User: What surface does this minibinder cover on copper resistance protein C from Methylococcales?

Target: MKFNFHKIVLSLVMLSPLMAIHQLHAEGVLLAGQPQDNAVINNFDGKISLSFSGNVSERTPSLLVVDSKGTRVDNKDVTLEIGPRSKLMATTPKLSAGAYVIRYRVVTEDGLIVSGIRRFTIKN

Starting binder: EKRVILRGKIFIEKDGEKKEYPFILDVPESEVDKVVELLENAITEAALKGVKPDMVFKPKPPKNAKEPSKEGYPEISLEDLIEFIKSQ

The two are predicted to dock like this:
């Protein structure tokens, strides 16, 4: 029985044999978070927590929040809790209703830089 | 000047289809932090337009480690990569 993955990749195979060797997946690093991605929130408590599937390095973690105009609105207070599931934590002041983007960066222990996006909306 | 290879992928979900875009950047080592920040600003701008880009990459390992810098990953200029991200 051949791997069904190889059958799918064969439609792309003219380009792809080394891509299967060097799989980079941002999705697999971020495990969970508050706010949840695309959450709609009535009473945002100003607390952001992102949990990762493994331990991450203390090197250059980053988290910021921008509003729909691209203005940074977080308190610039990101902290990293090291552990089997490391956490980035940050706060915002009281935010008005609107759409917001969280941009985060972590570095895994094997040196992979992962930059990602989460979105949330405050209704009131 | 010492140069490094930033090898990465950008993941974009659009119209229910998830696509990945591999890339290689060749940059001065002293500029790596600036390059990462410029790319992160670009994915933030794309996210404000409703696209969901994510990005992973790894600097070239120390010079004693062999890395196939061109295998399966197209080399692109930083300017072209930023324009690609922002055009999404």
């Amino acid at each position: 029985m051949k791997f069904n993955f190889h059958k799918i990749v064969l439609s792309l195979v003219m380009l792809s044999p080394l891509m299967a060797i060097h799989q980079l997946h941002a999705e697999g690093v971020l495990l969970a978070g508050q706010p949840q991605d695309n959450a709609v929130i009535n009473n945002f408590d100003g607390k952001i927590s992102l949990s990762f599937s493994g331990n991450v390095s203390e090197r250059t973690p980053s988290l910021l929040v921008v509003d729909s105009k691209g203005t940074r609105v977080d308190n610039k207070d990101v902290t990293l809790e090291i552990g089997p599931r490391s956490k980035l934590m940050a706060t915002t002041p009281k935010l008005s209703a609107g759409a917001y983007v969280i941009r985060y960066r972590v570095v895994t222990e094997d040196g992979l830089i992962v930059s990602g996006i989460r979105r949330f909306t405050i209704k009131n | 000047e010492k140069r490094v290879i930033l090898r990465g992928k950008i993941f974009i979900e659009k119209d229910g289809e998830k696509k990945e875009y591999p890339f290689i950047l060749d940059v001065p080592e002293s500029e790596v932090d600036k390059v990462v920040e410029l790319l992160e600003n670009a994915i933030t701008e794309a996210a404000l337009k409703g696209v969901k880009p994510d990005m992973v990459f790894k600097p070239k390992p120390p010079k004693n480690a062999k890395e196939p810098s061109k295998e399966g990953y197209p080399e692109i200029s930083l300017e072209d990569l930023i324009e690609f991200i922002k055009s999404q």

Expert: It covers a patch of strands and adjoining loops, where the target's hydrophobic Val101, Ile113 and Ile117 lie near Arg103, Arg105 and Arg119. The binder's first helix rests on this patch, while its third strand pairs with the target backbone at Ile113 and Ser115. All structures and binding effects here are computed, with no experimental test.

User: What does the swap Y73T do?

Expert: Predicted binding is essentially unchanged, so the starting design remains the running best. Neither tyrosine nor threonine at this binder loop position keeps a steady contact with the target.

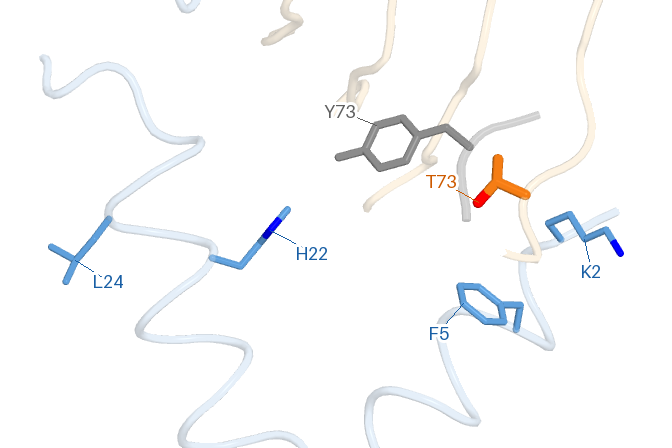
Y73T, with the old side chain gray, the new one orange, and target residues Lys2, Phe5, His22 and Leu24 blue. Here and below, any dashes link polar atoms that lie close in one sampled model; the text counts only contacts that most of the models share.

User: What about A47V+L48A?

Expert: This candidate ranks far worse. In the starting helix, Ala47 sits against target Val101 and Ile117, and Leu48 against target Ser68 and Val101. No reliable pose emerges afterward. Crowding at 47 or lost hydrophobic surface at 48 could be responsible.

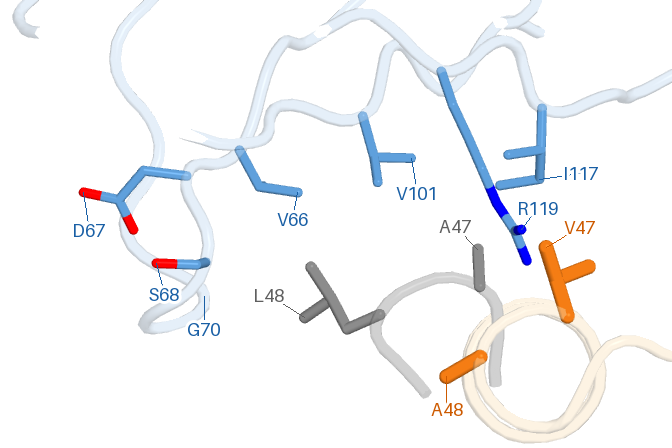
A47V+L48A near target Ser68, Val101 and Ile117.

User: How does R7L+G50W fare?

Expert: It ranks about the same and is set aside. The pose shifts, and binder position 7, previously without steady contact, pairs with the backbone of target Val13 and touches target Leu24. In the binder loop, Trp50 trades glycine's backbone hydrogen bond to target Arg119 for packing against that arginine and target His6, Lys7 and Ile8. Losses elsewhere, including binder Lys52's salt bridge to target Asp37, may offset these gains.

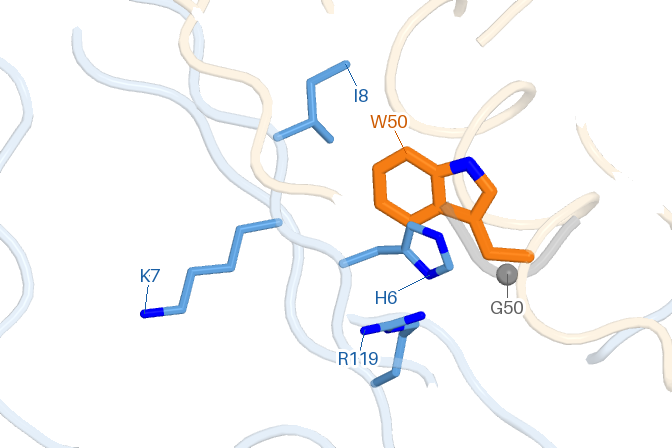
G50W with target His6, Lys7, Ile8 and Arg119, the old binder overlaid on the new pose.

User: And K58P?

Expert: Computed binding goes down. Lys58, in the binder's third strand, hydrogen-bonds to the backbone of target Asp110, whereas proline only grazes target Gly111 and Leu112 in a shifted pose. Proline cannot donate that bond and may also distort the strand.

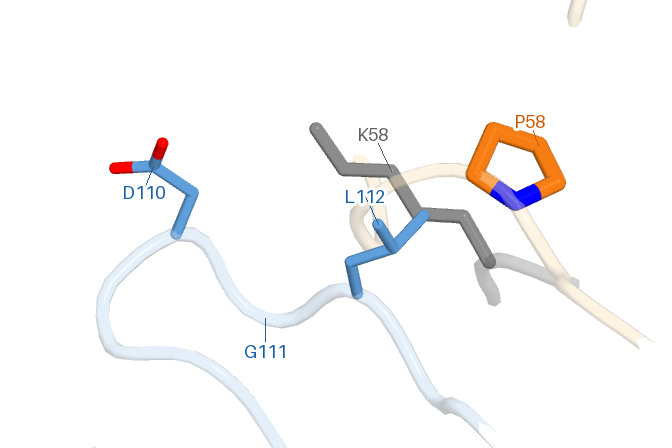
K58P beside target Asp110, Gly111 and Leu112.

User: What happens with E40V?

Expert: Predicted binding is sharply reduced. Glu40 on the binder helix forms a salt bridge with target Arg105, hydrogen-bonds to target Ser115 and lies against target Arg103. Valine yields no dependable pose, suggesting that a branched, nonpolar side chain fits this polar spot poorly.

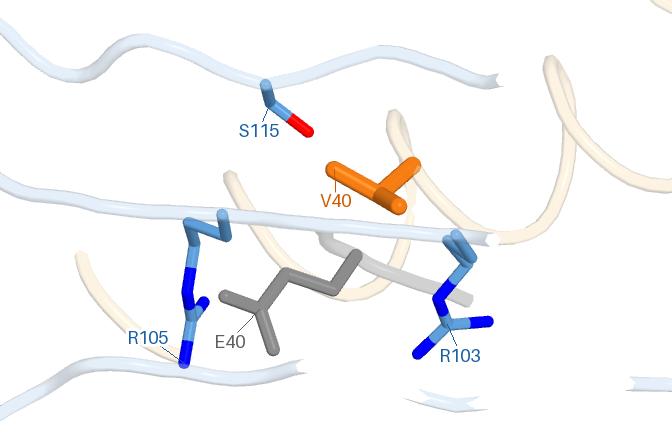
E40V facing target Arg103, Arg105 and Ser115.

User: What does F11P do?

Expert: It ranks far worse. Phe11, in the binder's first strand, rests against target His25. Proline loses that contact, and the pose moves. Because proline lacks a backbone NH, it may also disturb the binder's own sheet.

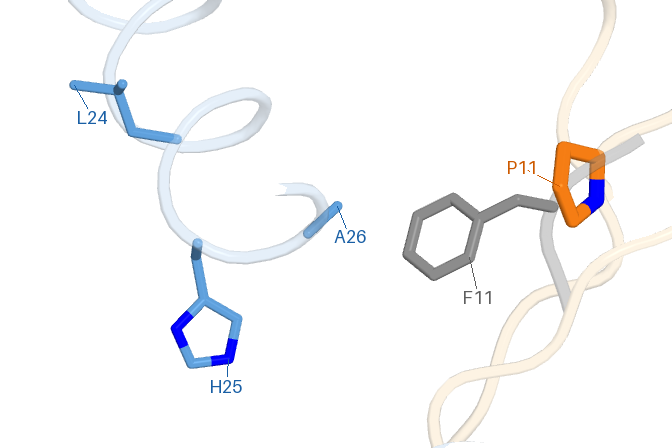
F11P near target Leu24, His25 and Ala26.

User: How about D54L?

Expert: Predicted binding is improved, making this the running best. Asp54 in the binder's third strand hydrogen-bonds to the backbone of target Ile117, while leucine only brushes target Glu27, Tyr104 and Val114 through Gly116. Those light contacts hardly explain the gain. One possibility is that leucine avoids the cost of partly burying a charge near target Glu27.

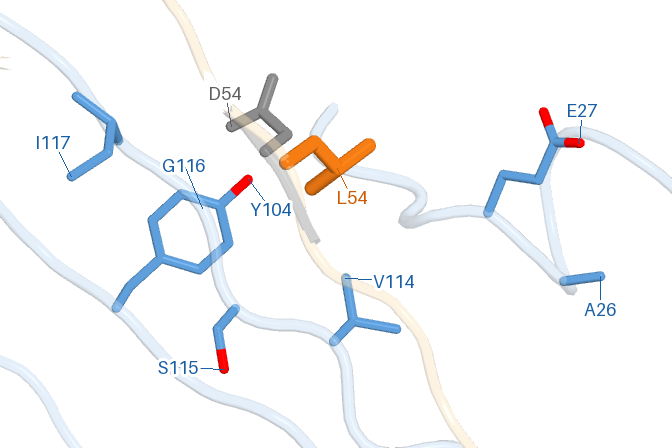
D54L among target Glu27, Tyr104, Val114 and Ile117.

User: What comes of E40G+L54H?

Expert: Computed binding holds about level, and the running best keeps Glu40 and Leu54. Binder Gly40 retains a backbone hydrogen bond to target Arg103 but loses the salt bridges, and binder His54 skims target Ser115 and Gly116. Neighbors may compensate: binder Glu37 now bridges to target Arg103, and binder Val36 meets target Arg105 and Ile113.

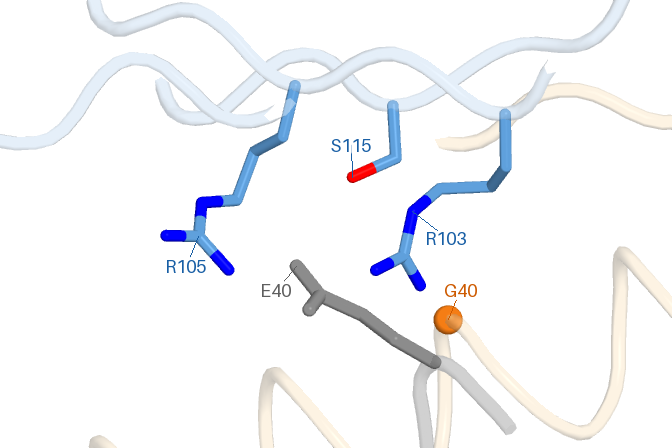
E40G with target Arg103, Arg105 and Ser115.

User: And A47M+L54F?

Expert: This candidate ranks far worse, with no trustworthy pose. Both swaps add bulk, one where binder Ala47 meets target Val101 and Ile117, the other where binder Leu54 makes only glancing contacts. Crowding at 47 would fit the A47V+L48A result, but neither candidate isolates it.

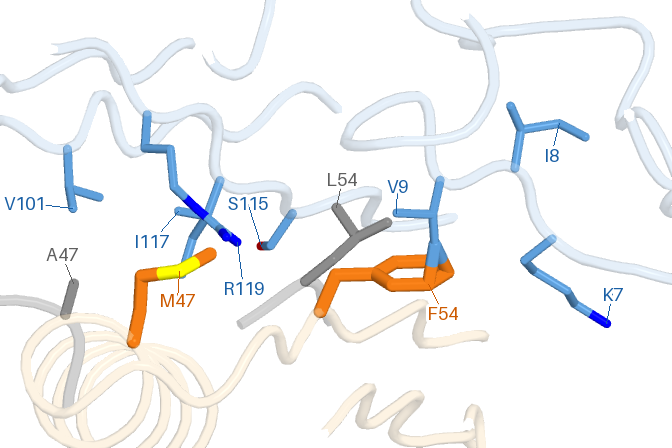
A47M+L54F near target Val101, Ser115, Ile117 and Arg119.

User: What about E37H+I43V+A47E?

Expert: Computed binding drops steeply, and the binder cannot be placed with confidence. Beforehand, its helix residues Glu37 and Ile43 graze target Arg103 and lean on target Ser115, respectively. Replacing binder Ala47 with glutamate would bring a charge against target Val101 and Ile117, a plausible penalty, though any of the swaps could contribute.

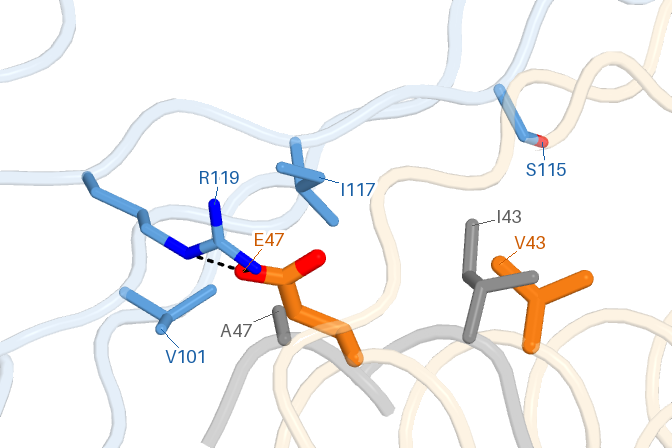
I43V+A47E with target Val101, Ser115, Ile117 and Arg119.

User: How does P53Q+L54M compare?

Expert: It ranks worse. Binder Met54 packs more closely than leucine against target Val114 and Gly116, but binder Gln53 loosens proline's contact with target Ile117. Binder Val51 also loses its backbone hydrogen bond to target Arg119, so proline may help shape the entry into the third strand.

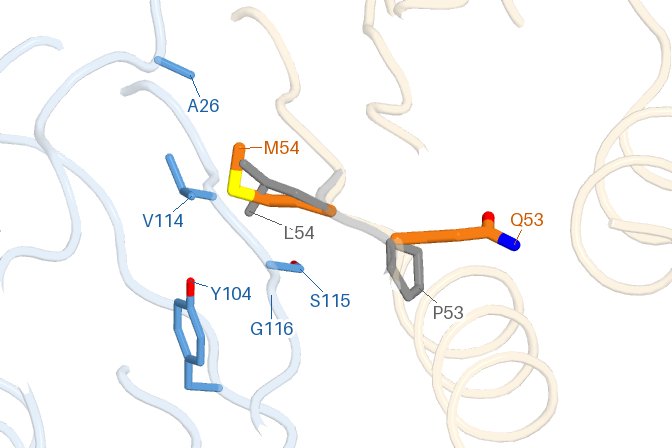
P53Q+L54M near target Val114, Ser115 and Gly116, the old binder overlaid on the new pose.

User: What does L48A+V51L do?

Expert: Predicted binding is greatly reduced. Binder Leu48 reaches target Val66, Ser68 and Val101, whereas alanine scarcely reaches Val101, and the pose shifts. Binder Leu51 keeps the backbone bond to target Arg119, so lost packing at 48 seems the likelier cause.

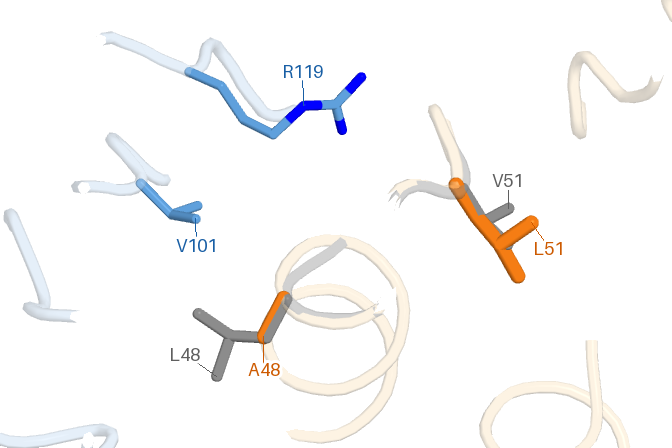
L48A+V51L with target Val101 and Arg119, the old binder overlaid on the new pose.

User: And I43V+G50T?

Expert: The pair ranks far worse. In a shifted pose, binder Val43 gives up isoleucine's packing against target Ser115 for a faint touch on target Ile117. Binder Thr50 loses glycine's backbone bond to target Arg119. The helix may miss the larger side chain, or the loop may accommodate threonine poorly.

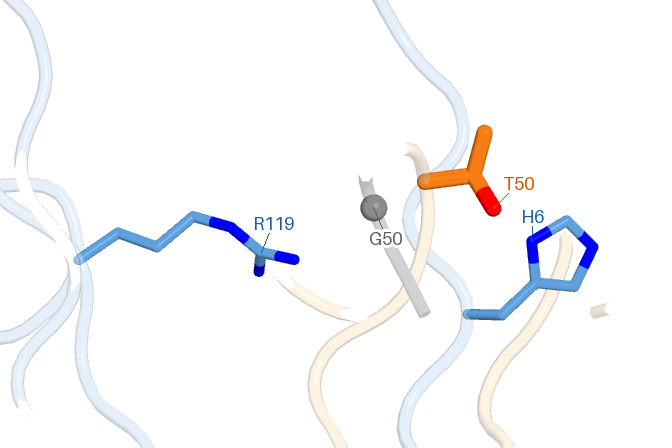
G50T beside target His6 and Arg119.

User: What happens with F11K+E40Y+F57L?

Expert: Computed binding goes down a long way. Binder Tyr40 still lies against target Arg103 and Arg105 but cannot form glutamate's salt bridges. Binder Leu57 keeps the backbone pairing with target Ile113 while losing phenylalanine's packing there. Binder position 11 has no steady target contact in either design, though lysine could affect the fold. These effects cannot be separated.

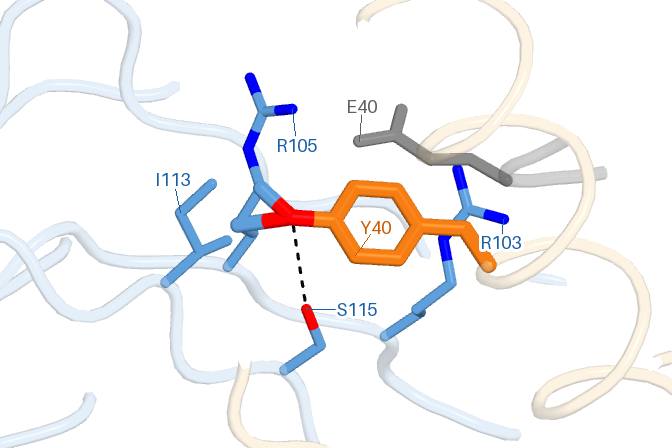
E40Y among target Arg103, Arg105, Ile113 and Ser115.

User: How about L48I?

Expert: Predicted binding is roughly unchanged, so leucine stays. The pose shifts, and binder Ile48 holds on to target Val66 and Ser68 while losing Val101. A hydrophobic side chain of similar size appears adequate here.

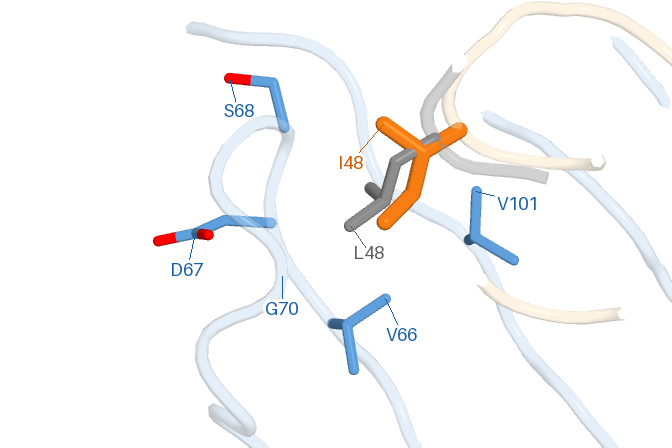
L48I near target Val66, Ser68 and Val101.

User: What comes of T44I+F57L?

Expert: Computed binding goes up, and both swaps join the running best. On the binder helix, Thr44 touches only target Val66, while Ile44 also reaches target Leu64 and Arg103. Binder Leu57 preserves both backbone pairing and packing with target Ile113. Fuller hydrophobic coverage by isoleucine is a reasonable explanation, although neither swap appears alone.

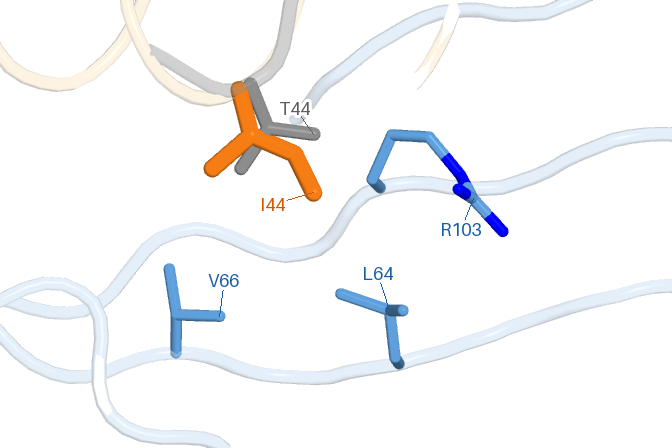
T44I with target Leu64, Val66 and Arg103, the old binder overlaid on the new pose.

User: And K52D+E71W?

Expert: This candidate ranks far worse and adopts a different pose. Binder Lys52 forms a salt bridge with target Asp37 and rests against target Ile117. Aspartate keeps neither contact and may be repelled by Asp37. Binder loop position 71 has no steady target contact before or after, though an indirect effect is possible.

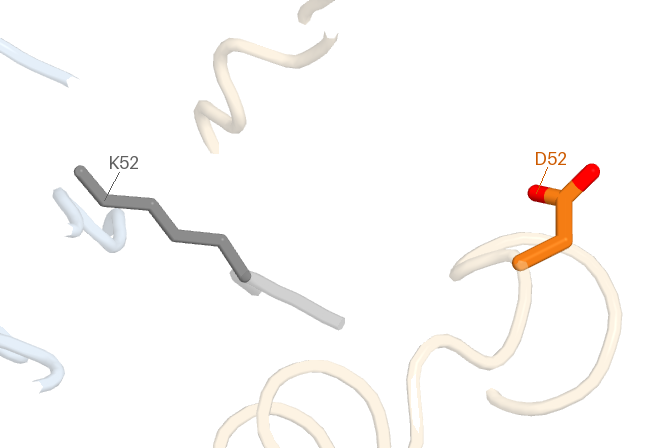
K52D, the old binder overlaid on the new pose, with no target residue close enough to draw.

User: How does R7Q+E40D+M55L fare?

Expert: It ranks better and becomes the running best. Binder Asp40 retains glutamate's salt bridges to target Arg103 and Arg105 and its hydrogen bond to target Ser115. Binder Leu55 keeps the backbone pairing with Ser115 without methionine's packing, and binder position 7 still has no steady contact. The pose shifts, bringing binder Val36 against target Arg105. The shorter acid may allow a closer fit, but no single swap can be credited.

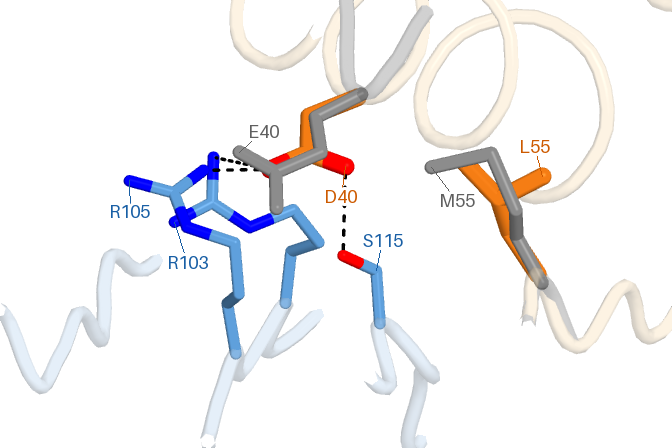
E40D+M55L beside target Arg103, Arg105 and Ser115.

User: Which design is best overall?

Expert: The one carrying R7Q+E40D+T44I+D54L+M55L+F57L, which ranks far better than the start and has a confidently predicted interface.

Final binder: EKRVILQGKIFIEKDGEKKEYPFILDVPESEVDKVVELLDNAIIEAALKGVKPLLVLKPKPPKNAKEPSKEGYPEISLEDLIEFIKSQ

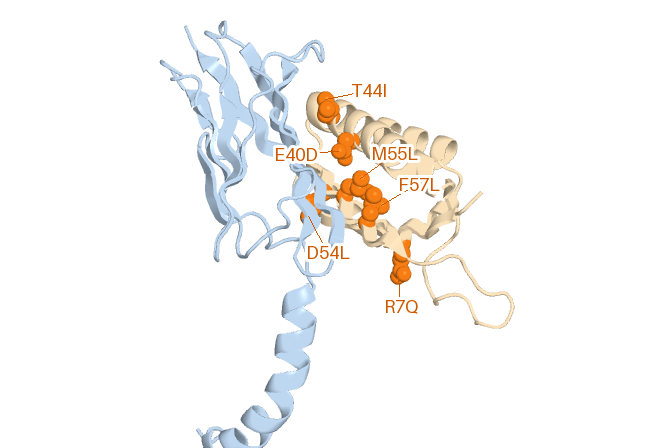
The final complex, with the target pale blue, the binder pale orange and side chains that differ from the start as orange spheres.

User: What does this target want from a binder?

Expert: The predictions favor a helix matched to both the charged and the hydrophobic parts of the patch. An acid at binder position 40 suits target Arg103, Arg105 and Ser115, although glycine is tolerated in a candidate where a neighboring acid reaches Arg103. Isoleucine at binder 44 covers target Leu64 and Val66, a small alanine at 47 fits against target Val101 and Ile117, and leucine or isoleucine at 48 reaches target Ser68.

They also favor backbone hydrogen bonds from binder Gly50 and Val51 to target Arg119, and from binder positions 55 and 57, where leucine serves, to target Ser115 and Ile113. Between these, the preferred binder has Lys52 opposite target Asp37, Pro53 against target Ile117, and leucine rather than aspartate at 54.

In the binder, single swaps argue against valine at 40 and proline at strand positions 11 and 58. Combined swaps suggest, less certainly, avoiding larger residues at 47, smaller ones at 43 and 48, and a negative charge at 52.